Engineer: What surface does the binder cover on our target, the UPF0215 protein DRO36_06620 from Candidatus Bathyarchaeota?

Analyst: A largely hydrophobic patch where helices meet strands, bordered by loops and several charged side chains.

Engineer: Here is the target, possibly one domain of the full protein: MVKVLAVEDGSFKADFPLRRRGKNKAFLVCVLVEDFRVEEVFLSYVTVDGLDATKRLAEILKRIKKKLDVVLLASVAYAGFNLIDPIKIHEEFGFPVLVVNPKKPNEEAVKLALKKHFNDWEKRLKIIQKVGKSSPLKIGEDKTVYVYSFGLPPEEAEKLLRRLTVFGGRPEPLRVADLIARGLGFAC

And the starting 68-residue minibinder: MDYSKLTPEEAVELMKEQAREFSNSEGRLGPRGYQALIEINKIIRDESLSPAERLERISEVKAEALSQ

Folding the sequences together gives this model.
């Protein structure tokens, strides 16, 4: 039985009701999946462009009594540039962490955006730099995803991701988490 | 139930229950289960629908998804 916590964000775009009400928050949605079955959904709130996403994920992980086979992230950046530090998560909890990005990161564009918008851009950039370079992984018919792996050898990460990906080049737990997270933006 | 007035916590529980309800014997949603959840999300987000219209439309989506 493969136990996965999939992490997505929602309600951070400018036209979402939470943002339009002057609340600088977005949802952090974590979906616990056991062999594809949704077992639990955890909800937290993160500050758009803040620094609290790693802490909020850690708080959710402390509530999980089960040993996870992987923590699955769609990105390092949540709710804008609120960064989840996958290394810190792996070190604190001992679970493997995989970041599966559907797009190749543009490191120079990220650096320029950070310098333009954040006084603490150097602190944020260091988190991104510690994550290192992604490895491309072809999944399905010419679909490529970009993978960072912490606490799992590359071959084991690839095997796990192929097992979790049924169609469309996206791991099922992340697709379900994204679907749930997008629904929340308009339920409020 | 008026889905347009759900708290975020209530919406999470609803979406969790729907994902479990539409799962096949292997625990996967499958293409039809995903389509049903996508349609329910569209209905929940449609501000032009009355609460009664939302319930009727969601019931139709669920009935179609479960009949297959």
């Amino acid at each position: 039985m493969v136990k996965v916590l999939a992490v997505e964000d929602g309600s951070f775009k400018a036209d979402f009701p939470l943002r339009r009400r002057g609340k600088n928050k977005a949802f952090l949605v974590c979906v616990l999946v056991e062999d594809f079955r949704v077992e639990e959904v955890f909800l937290s709130y993160v500050t758009v462009d803040g620094l609290d996403a790693t802490k909020r994920l850690a708080e959710i992980l402390k509530r999980i009594k089960k040993k996870l086979d992987v923590v699955l992230l769609a990105s390092v950046a949540y709710a804008g540039f609120n960064l989840i530090d996958p290394i810190k998560i792996h070190e604190e909890f001992g679970f493997p962490v995989l970041v599966v990005n559907p797009k190749k990161p543009n490191e120079e564009a990220v650096k320029l955006a950070l310098k333009k918008h954040f006084n603490d851009w150097e602190k944020r950039l260091k988190i991104i730099q510690k994550v290192g370079k992604s490895s491309p992984l072809k999944i399905g018919e010419d679909k490529t995803v970009y993978v960072y792996s912490f606490g799992l050898p590359p071959e084991e990460a690839e095997k796990l991701l192929r097992r979790l990906t049924v169609f469309g080049g996206r791991p099922e737990p992340l697709r379900v988490a994204d679907l749930i997270a997008r629904g929340l933006g308009f339920a409020c | 139930m008026d889905y347009s007035k759900l708290t975020p916590e209530e919406a999470v529980e609803l979406m969790k229950e729907q994902a479990r309800e539409f799962s096949n014997s292997e625990g996967r949603l499958g293409p039809r289960g995903y389509q049903a959840l996508i349609e329910i999300n569209k209905i929940i987000r449609d501000e032009s629908l009355s609460p009664a219209e939302r319930l009727e439309r969601i019931s139709e989506v669920k009935a179609e998804a479960l009949s297959q």

Analyst: Every structure and binding outcome we discuss is computed, not measured.

Engineer: What does R20Q, in the binder's first helix, do?

Analyst: It is predicted to be beneficial and becomes the current lead. Arg20 forms a salt bridge with target Glu39 but also sits near the like-charged target Arg37. Glutamine sheds both interactions while keeping the hydrogen bond to the backbone of target Val38. Relieving the repulsion may be worth more than the salt bridge.

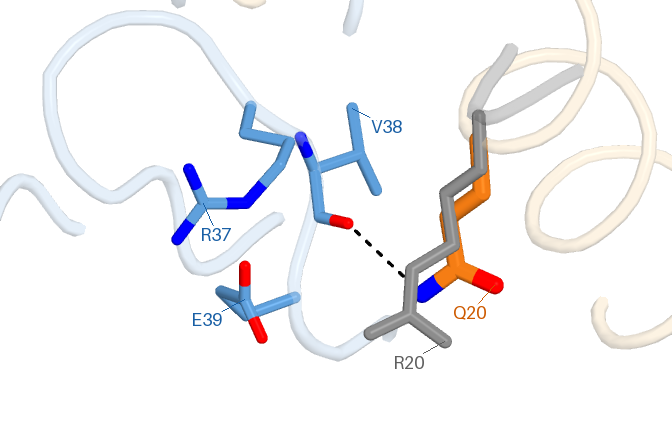
R20Q beside target Arg37, Val38 and Glu39, with the old side chain gray, the new one orange and target residues blue. Here and below, any dashes link polar atoms that lie close in one sampled model; the text follows the consensus of the predictions, so the two can differ.

Engineer: And P8L, early in that helix?

Analyst: This mutant ranks lower than the current lead. Pro8 rests against target Phe27 and Cys188, while the leucine mutant cannot be placed reliably. Proline's compact ring may suit this spot better than a longer, flexible side chain.

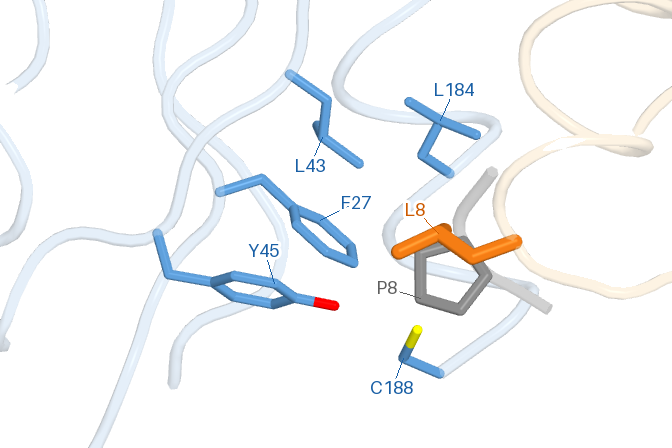
P8L with target Phe27, Leu43 and Cys188.

Engineer: How about L6K, in the preceding loop?

Analyst: It is predicted to be neutral, so Leu6 stays. Leucine only grazes target Ala187, and lysine grazes Ala187 and Cys188. Such a peripheral position seems able to take a charge.

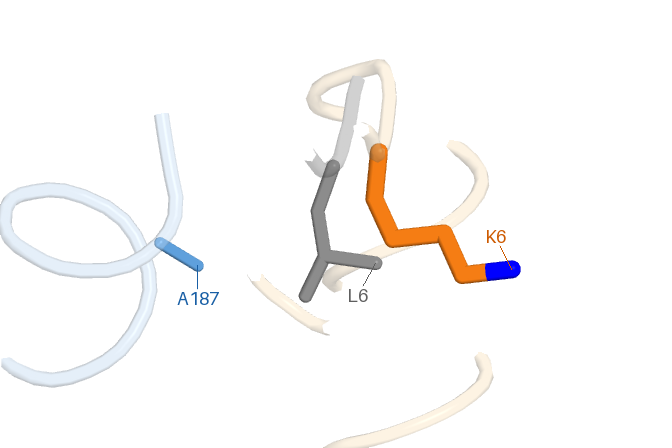
L6K near target Ala187.

Engineer: What about V12M in the first helix with Y34H in the second?

Analyst: Predicted affinity decreases sharply, and neither is kept. Val12 nestles against target Val41, Leu43 and Leu184. Tyr34 hydrogen-bonds to target Glu172 and lies against Arg175, Val176 and Leu179. The mutant has no dependable docking arrangement. Methionine could crowd its site, or histidine could cover too little surface, but the effects cannot be separated.

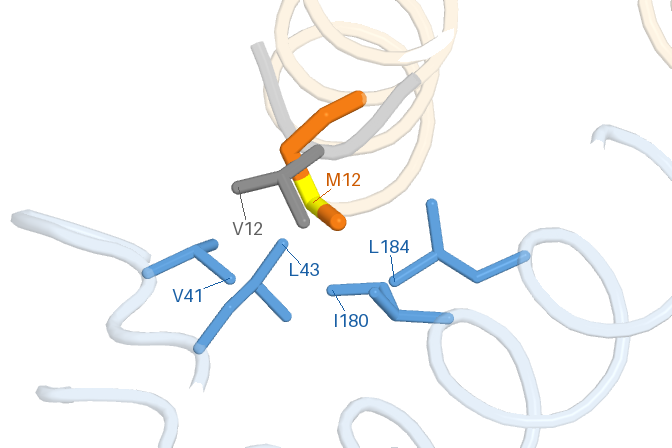
V12M with target Val41, Leu43 and Leu184.

Engineer: And K16I, in the first helix?

Analyst: That is a much poorer predicted binder than the current lead. Lys16 lies along target Glu40 and Val41, and with isoleucine the binding mode is uncertain. A slender, positively charged side chain plausibly suits this acidic strand better than a branched hydrophobic one.

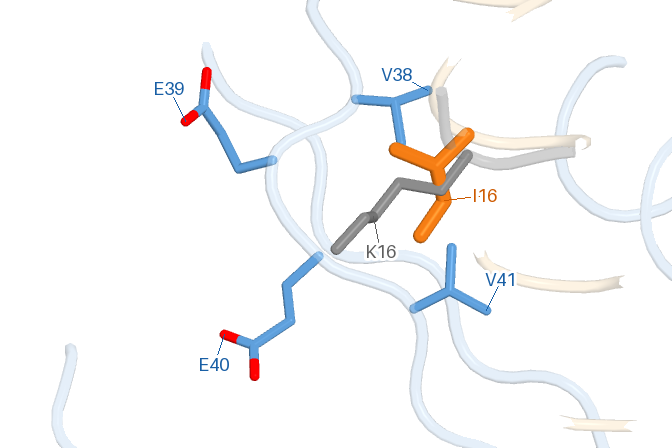
K16I with target Glu39, Glu40 and Val41.

Engineer: What happens with A11Y, in the same helix?

Analyst: Predicted affinity increases, making this the current lead. Ala11 hardly reaches target Leu184 and Ala187, whereas tyrosine packs against both, plus Ile180 and Gly183. Since glycine has no side chain, the target helix probably offers room for a broad ring. Binder Arg28 also gains a hydrogen bond to the backbone of target Arg163.

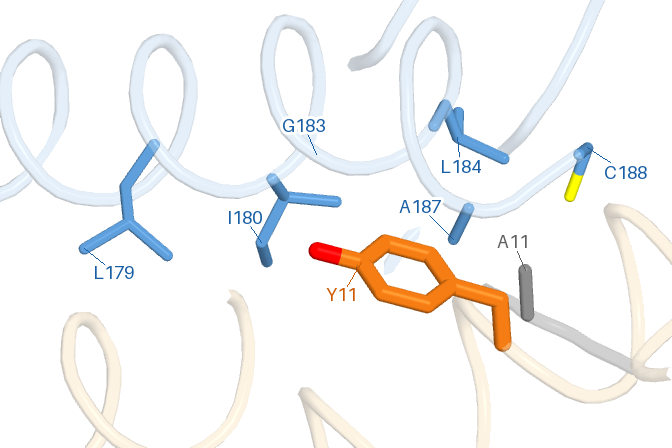
A11Y with target Ile180, Gly183, Leu184 and Ala187.

Engineer: Suppose we pair Y11I with R45W in the second helix?

Analyst: The mutant is predicted to bind far worse and is set aside. Of tyrosine's partners, isoleucine retains only target Leu184. Trp45 keeps arginine's contact with target Phe186 and adds Ala187. Meanwhile, binder Pro8 loses target Cys188, and binder Arg28 loses its hydrogen bond. Removing the tyrosine ring is a plausible cause, though tryptophan may contribute.

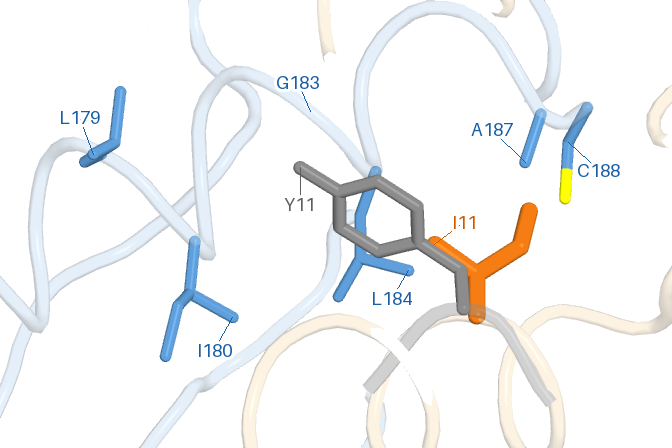
Y11I with target Ile180, Gly183, Leu184 and Ala187.

Engineer: What does I58V do in the third helix?

Analyst: It ranks about level with the current lead, which stands. Neither side chain makes lasting contact with the target. Binder Glu9 slips off target Leu43, apparently at little cost.

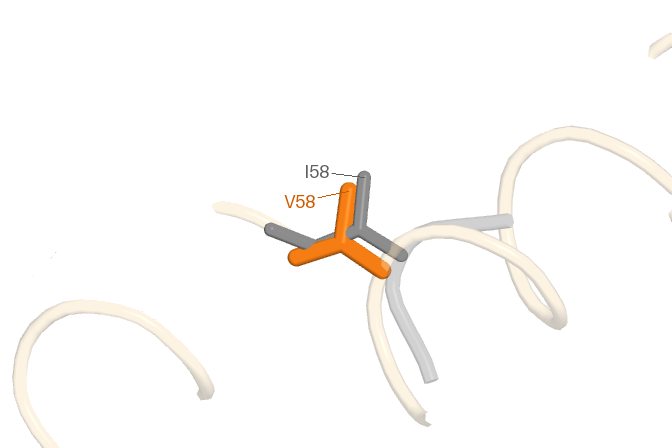
I58V, with no target residue close enough to draw.

Engineer: And S25E, in the loop after the first helix?

Analyst: Predicted affinity is essentially unchanged, so Ser25 remains. Neither serine nor glutamate engages the target steadily. Binder Glu13 comes near the like-charged target Glu40, without an evident penalty.

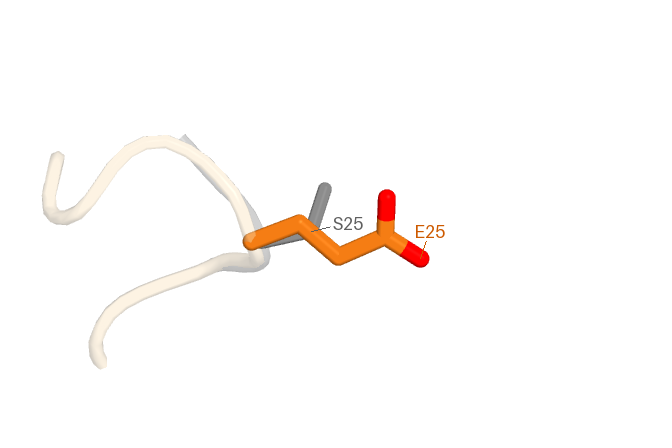
S25E, with no target residue near enough to show.

Engineer: How does K16R fare together with G27P in that loop?

Analyst: The pair is predicted to be strongly deleterious and is dropped. In the current lead, Lys16 makes a salt bridge with target Glu40, and Gly27 forms a backbone-to-backbone hydrogen bond with target Arg37. No trustworthy arrangement emerges for the mutant. Arginine preserves the charge but is bulkier, while proline lacks an amide hydrogen and restricts the backbone. Either could be responsible.

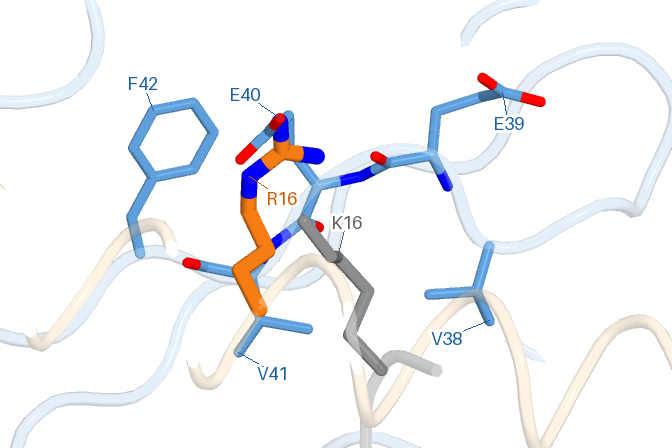
K16R laid onto the earlier design's pose, with target Glu39, Glu40 and Val41.

Engineer: What about P8G?

Analyst: It ranks far lower, so Pro8 stays. Glycine gives up the packing against target Phe27 and only skims Leu43, Leu184 and Cys188. Binder Arg28 loses its hydrogen bond too. Taken with the leucine result, this suggests that proline's particular shape and rigidity matter.

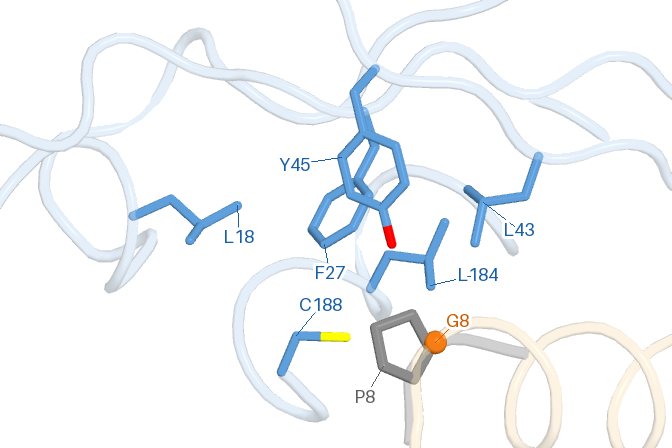
P8G with target Phe27, Leu43, Leu184 and Cys188.

Engineer: And V12A combined with N41D in the second helix?

Analyst: This is a better predicted binder, and both swaps enter the current lead. Ala12 keeps target Val41 and Leu43 but lets go of Leu184. Binder Asp41, like the asparagine, just brushes target Leu179 and Gly183. Binder Lys16 gains contact with target Glu39, while binder Glu9 leaves target Leu43 and the Gly27 backbone bond disappears. A smaller residue at 12 might let the helix settle differently, but the contacts don't clearly explain the gain, and neither swap is isolated.

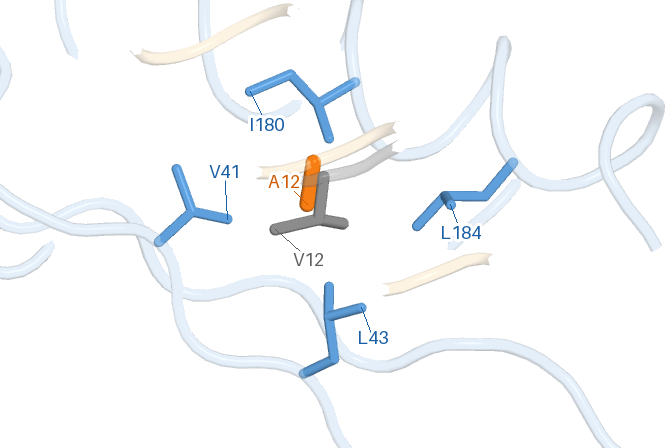
V12A with target Val41, Leu43 and Leu184.

Engineer: What of the loop swap L29V alongside D41E?

Analyst: Predicted affinity decreases, and the current lead holds. Leu29 presses against target Glu172 and hydrogen-bonds to it through its backbone. Valine only grazes Glu172 and Val176, and the backbone bonds from both binder positions 29 and 30 vanish. Binder Glu41 does pack against target Gly183. A disturbed loop could explain the decline, though the glutamate may share the blame.

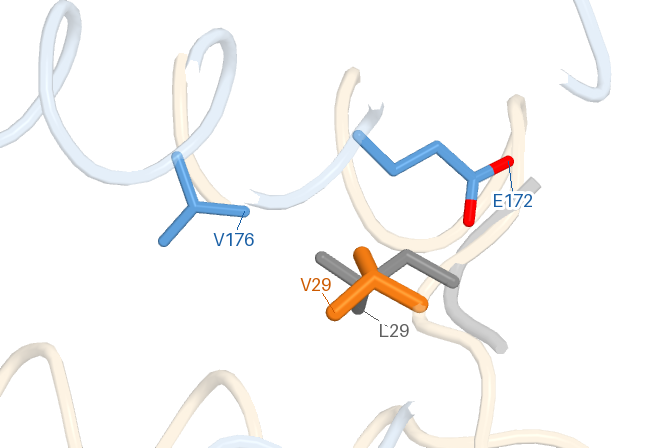
L29V with target Glu172 and Val176.

Engineer: How does R45E do?

Analyst: It is predicted to bind worse, so Arg45 is retained. Both side chains lie against target Phe186, so the contacts alone don't explain it. An aromatic face generally favors a cation over a carboxylate, which may be the difference.

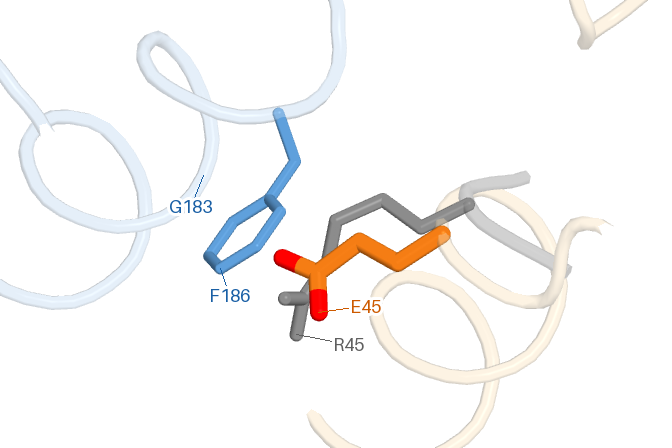
R45E with target Gly183 and Phe186.

Engineer: And R28M, in the loop?

Analyst: That swap is predicted to be highly deleterious and is not kept. Arg28 packs against target Phe36 and Val166 and hydrogen-bonds to the Arg163 backbone. Methionine holds no stable contact. Binder Lys16 also loses target Glu39, and binder Ile38 loses target Leu179. Arginine's reach and polar tip appear to anchor the loop.

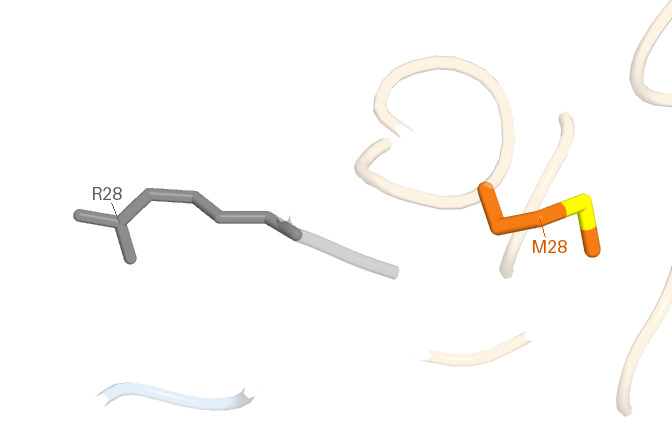
R28M with the old binder laid onto the new pose and no target residue close enough to draw.

Engineer: What does E26Y do nearby?

Analyst: The mutant ranks far below the current lead, which is unchanged. Glu26 has only glancing contact with target Asp35 and Phe36, yet the tyrosine mutant has no convincing placement. Those light contacts don't account for so large a drop.

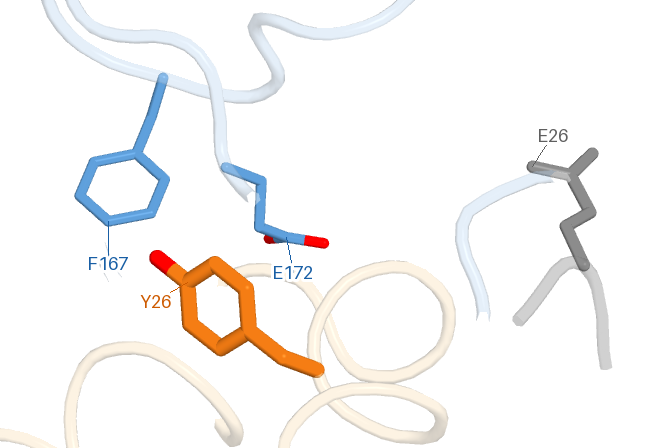
E26Y laid onto the earlier design's pose, with target Phe167 and Glu172.

Engineer: And P31M, at the start of the second helix?

Analyst: It is a far poorer predicted binder, so Pro31 stays. Proline sits against target Phe167, and with methionine the complex cannot be modelled with confidence. The rigid ring may both fit the aromatic surface and help start the helix.

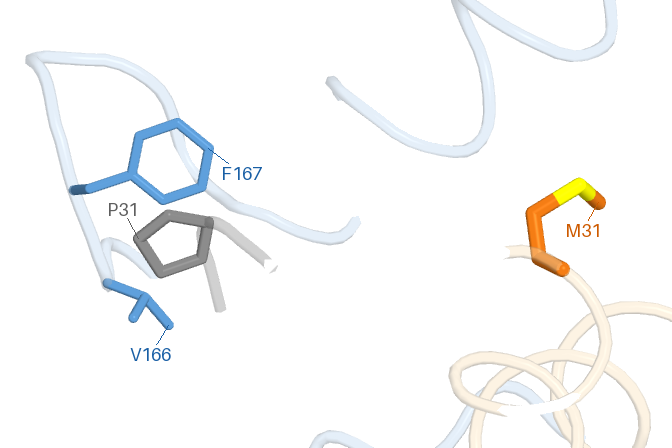
P31M laid onto the earlier design's pose, with target Val166 and Phe167.

Engineer: Which design is best overall?

Analyst: The one carrying R20Q, A11Y, V12A and N41D. It is predicted to bind far better than the start, with a confidently modelled interface. Its sequence is: MDYSKLTPEEYAELMKEQAQEFSNSEGRLGPRGYQALIEIDKIIRDESLSPAERLERISEVKAEALSQ

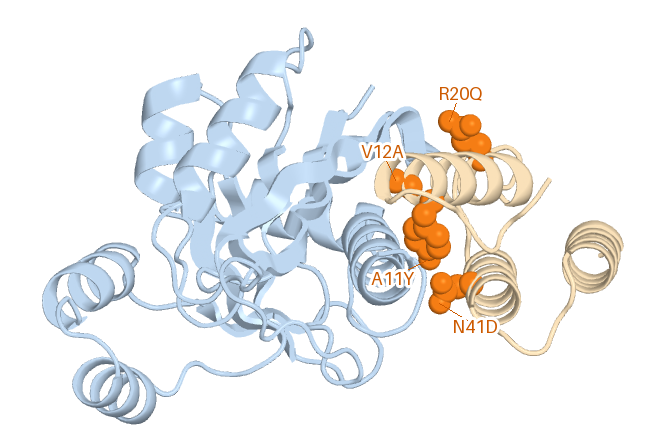
The whole final complex, with the target pale blue, the binder pale orange and side chains that differ from the start as orange spheres.

Engineer: So what does this target want from a binder?

Analyst: In the binder's first helix, the predictions favor proline at 8 against target Phe27 and a broad aromatic at 11 over target Ile180, Gly183, Leu184 and Ala187, with Met15 also covering Ile180. They favor lysine at 16 beside the acidic strand and a neutral hydrogen-bonding side chain at 20 for the target Val38 backbone. Ala12 and Asp41 are supported only as a pair.

In the loop, they favor Arg28 reaching the target Arg163 backbone and, less certainly, Leu29 and Gly30 bonding to target Glu172. The second helix contributes Pro31 against target Phe167, Tyr34, Leu37 and Ile38 around target Leu179, and Arg45 over target Phe186.

They argue against replacing either interface proline, putting hydrophobic residues at 16 or 28, tyrosine at 26 or glutamate at 45. Binder positions 6, 25 and 58 seem tolerant, at least of the swaps tried.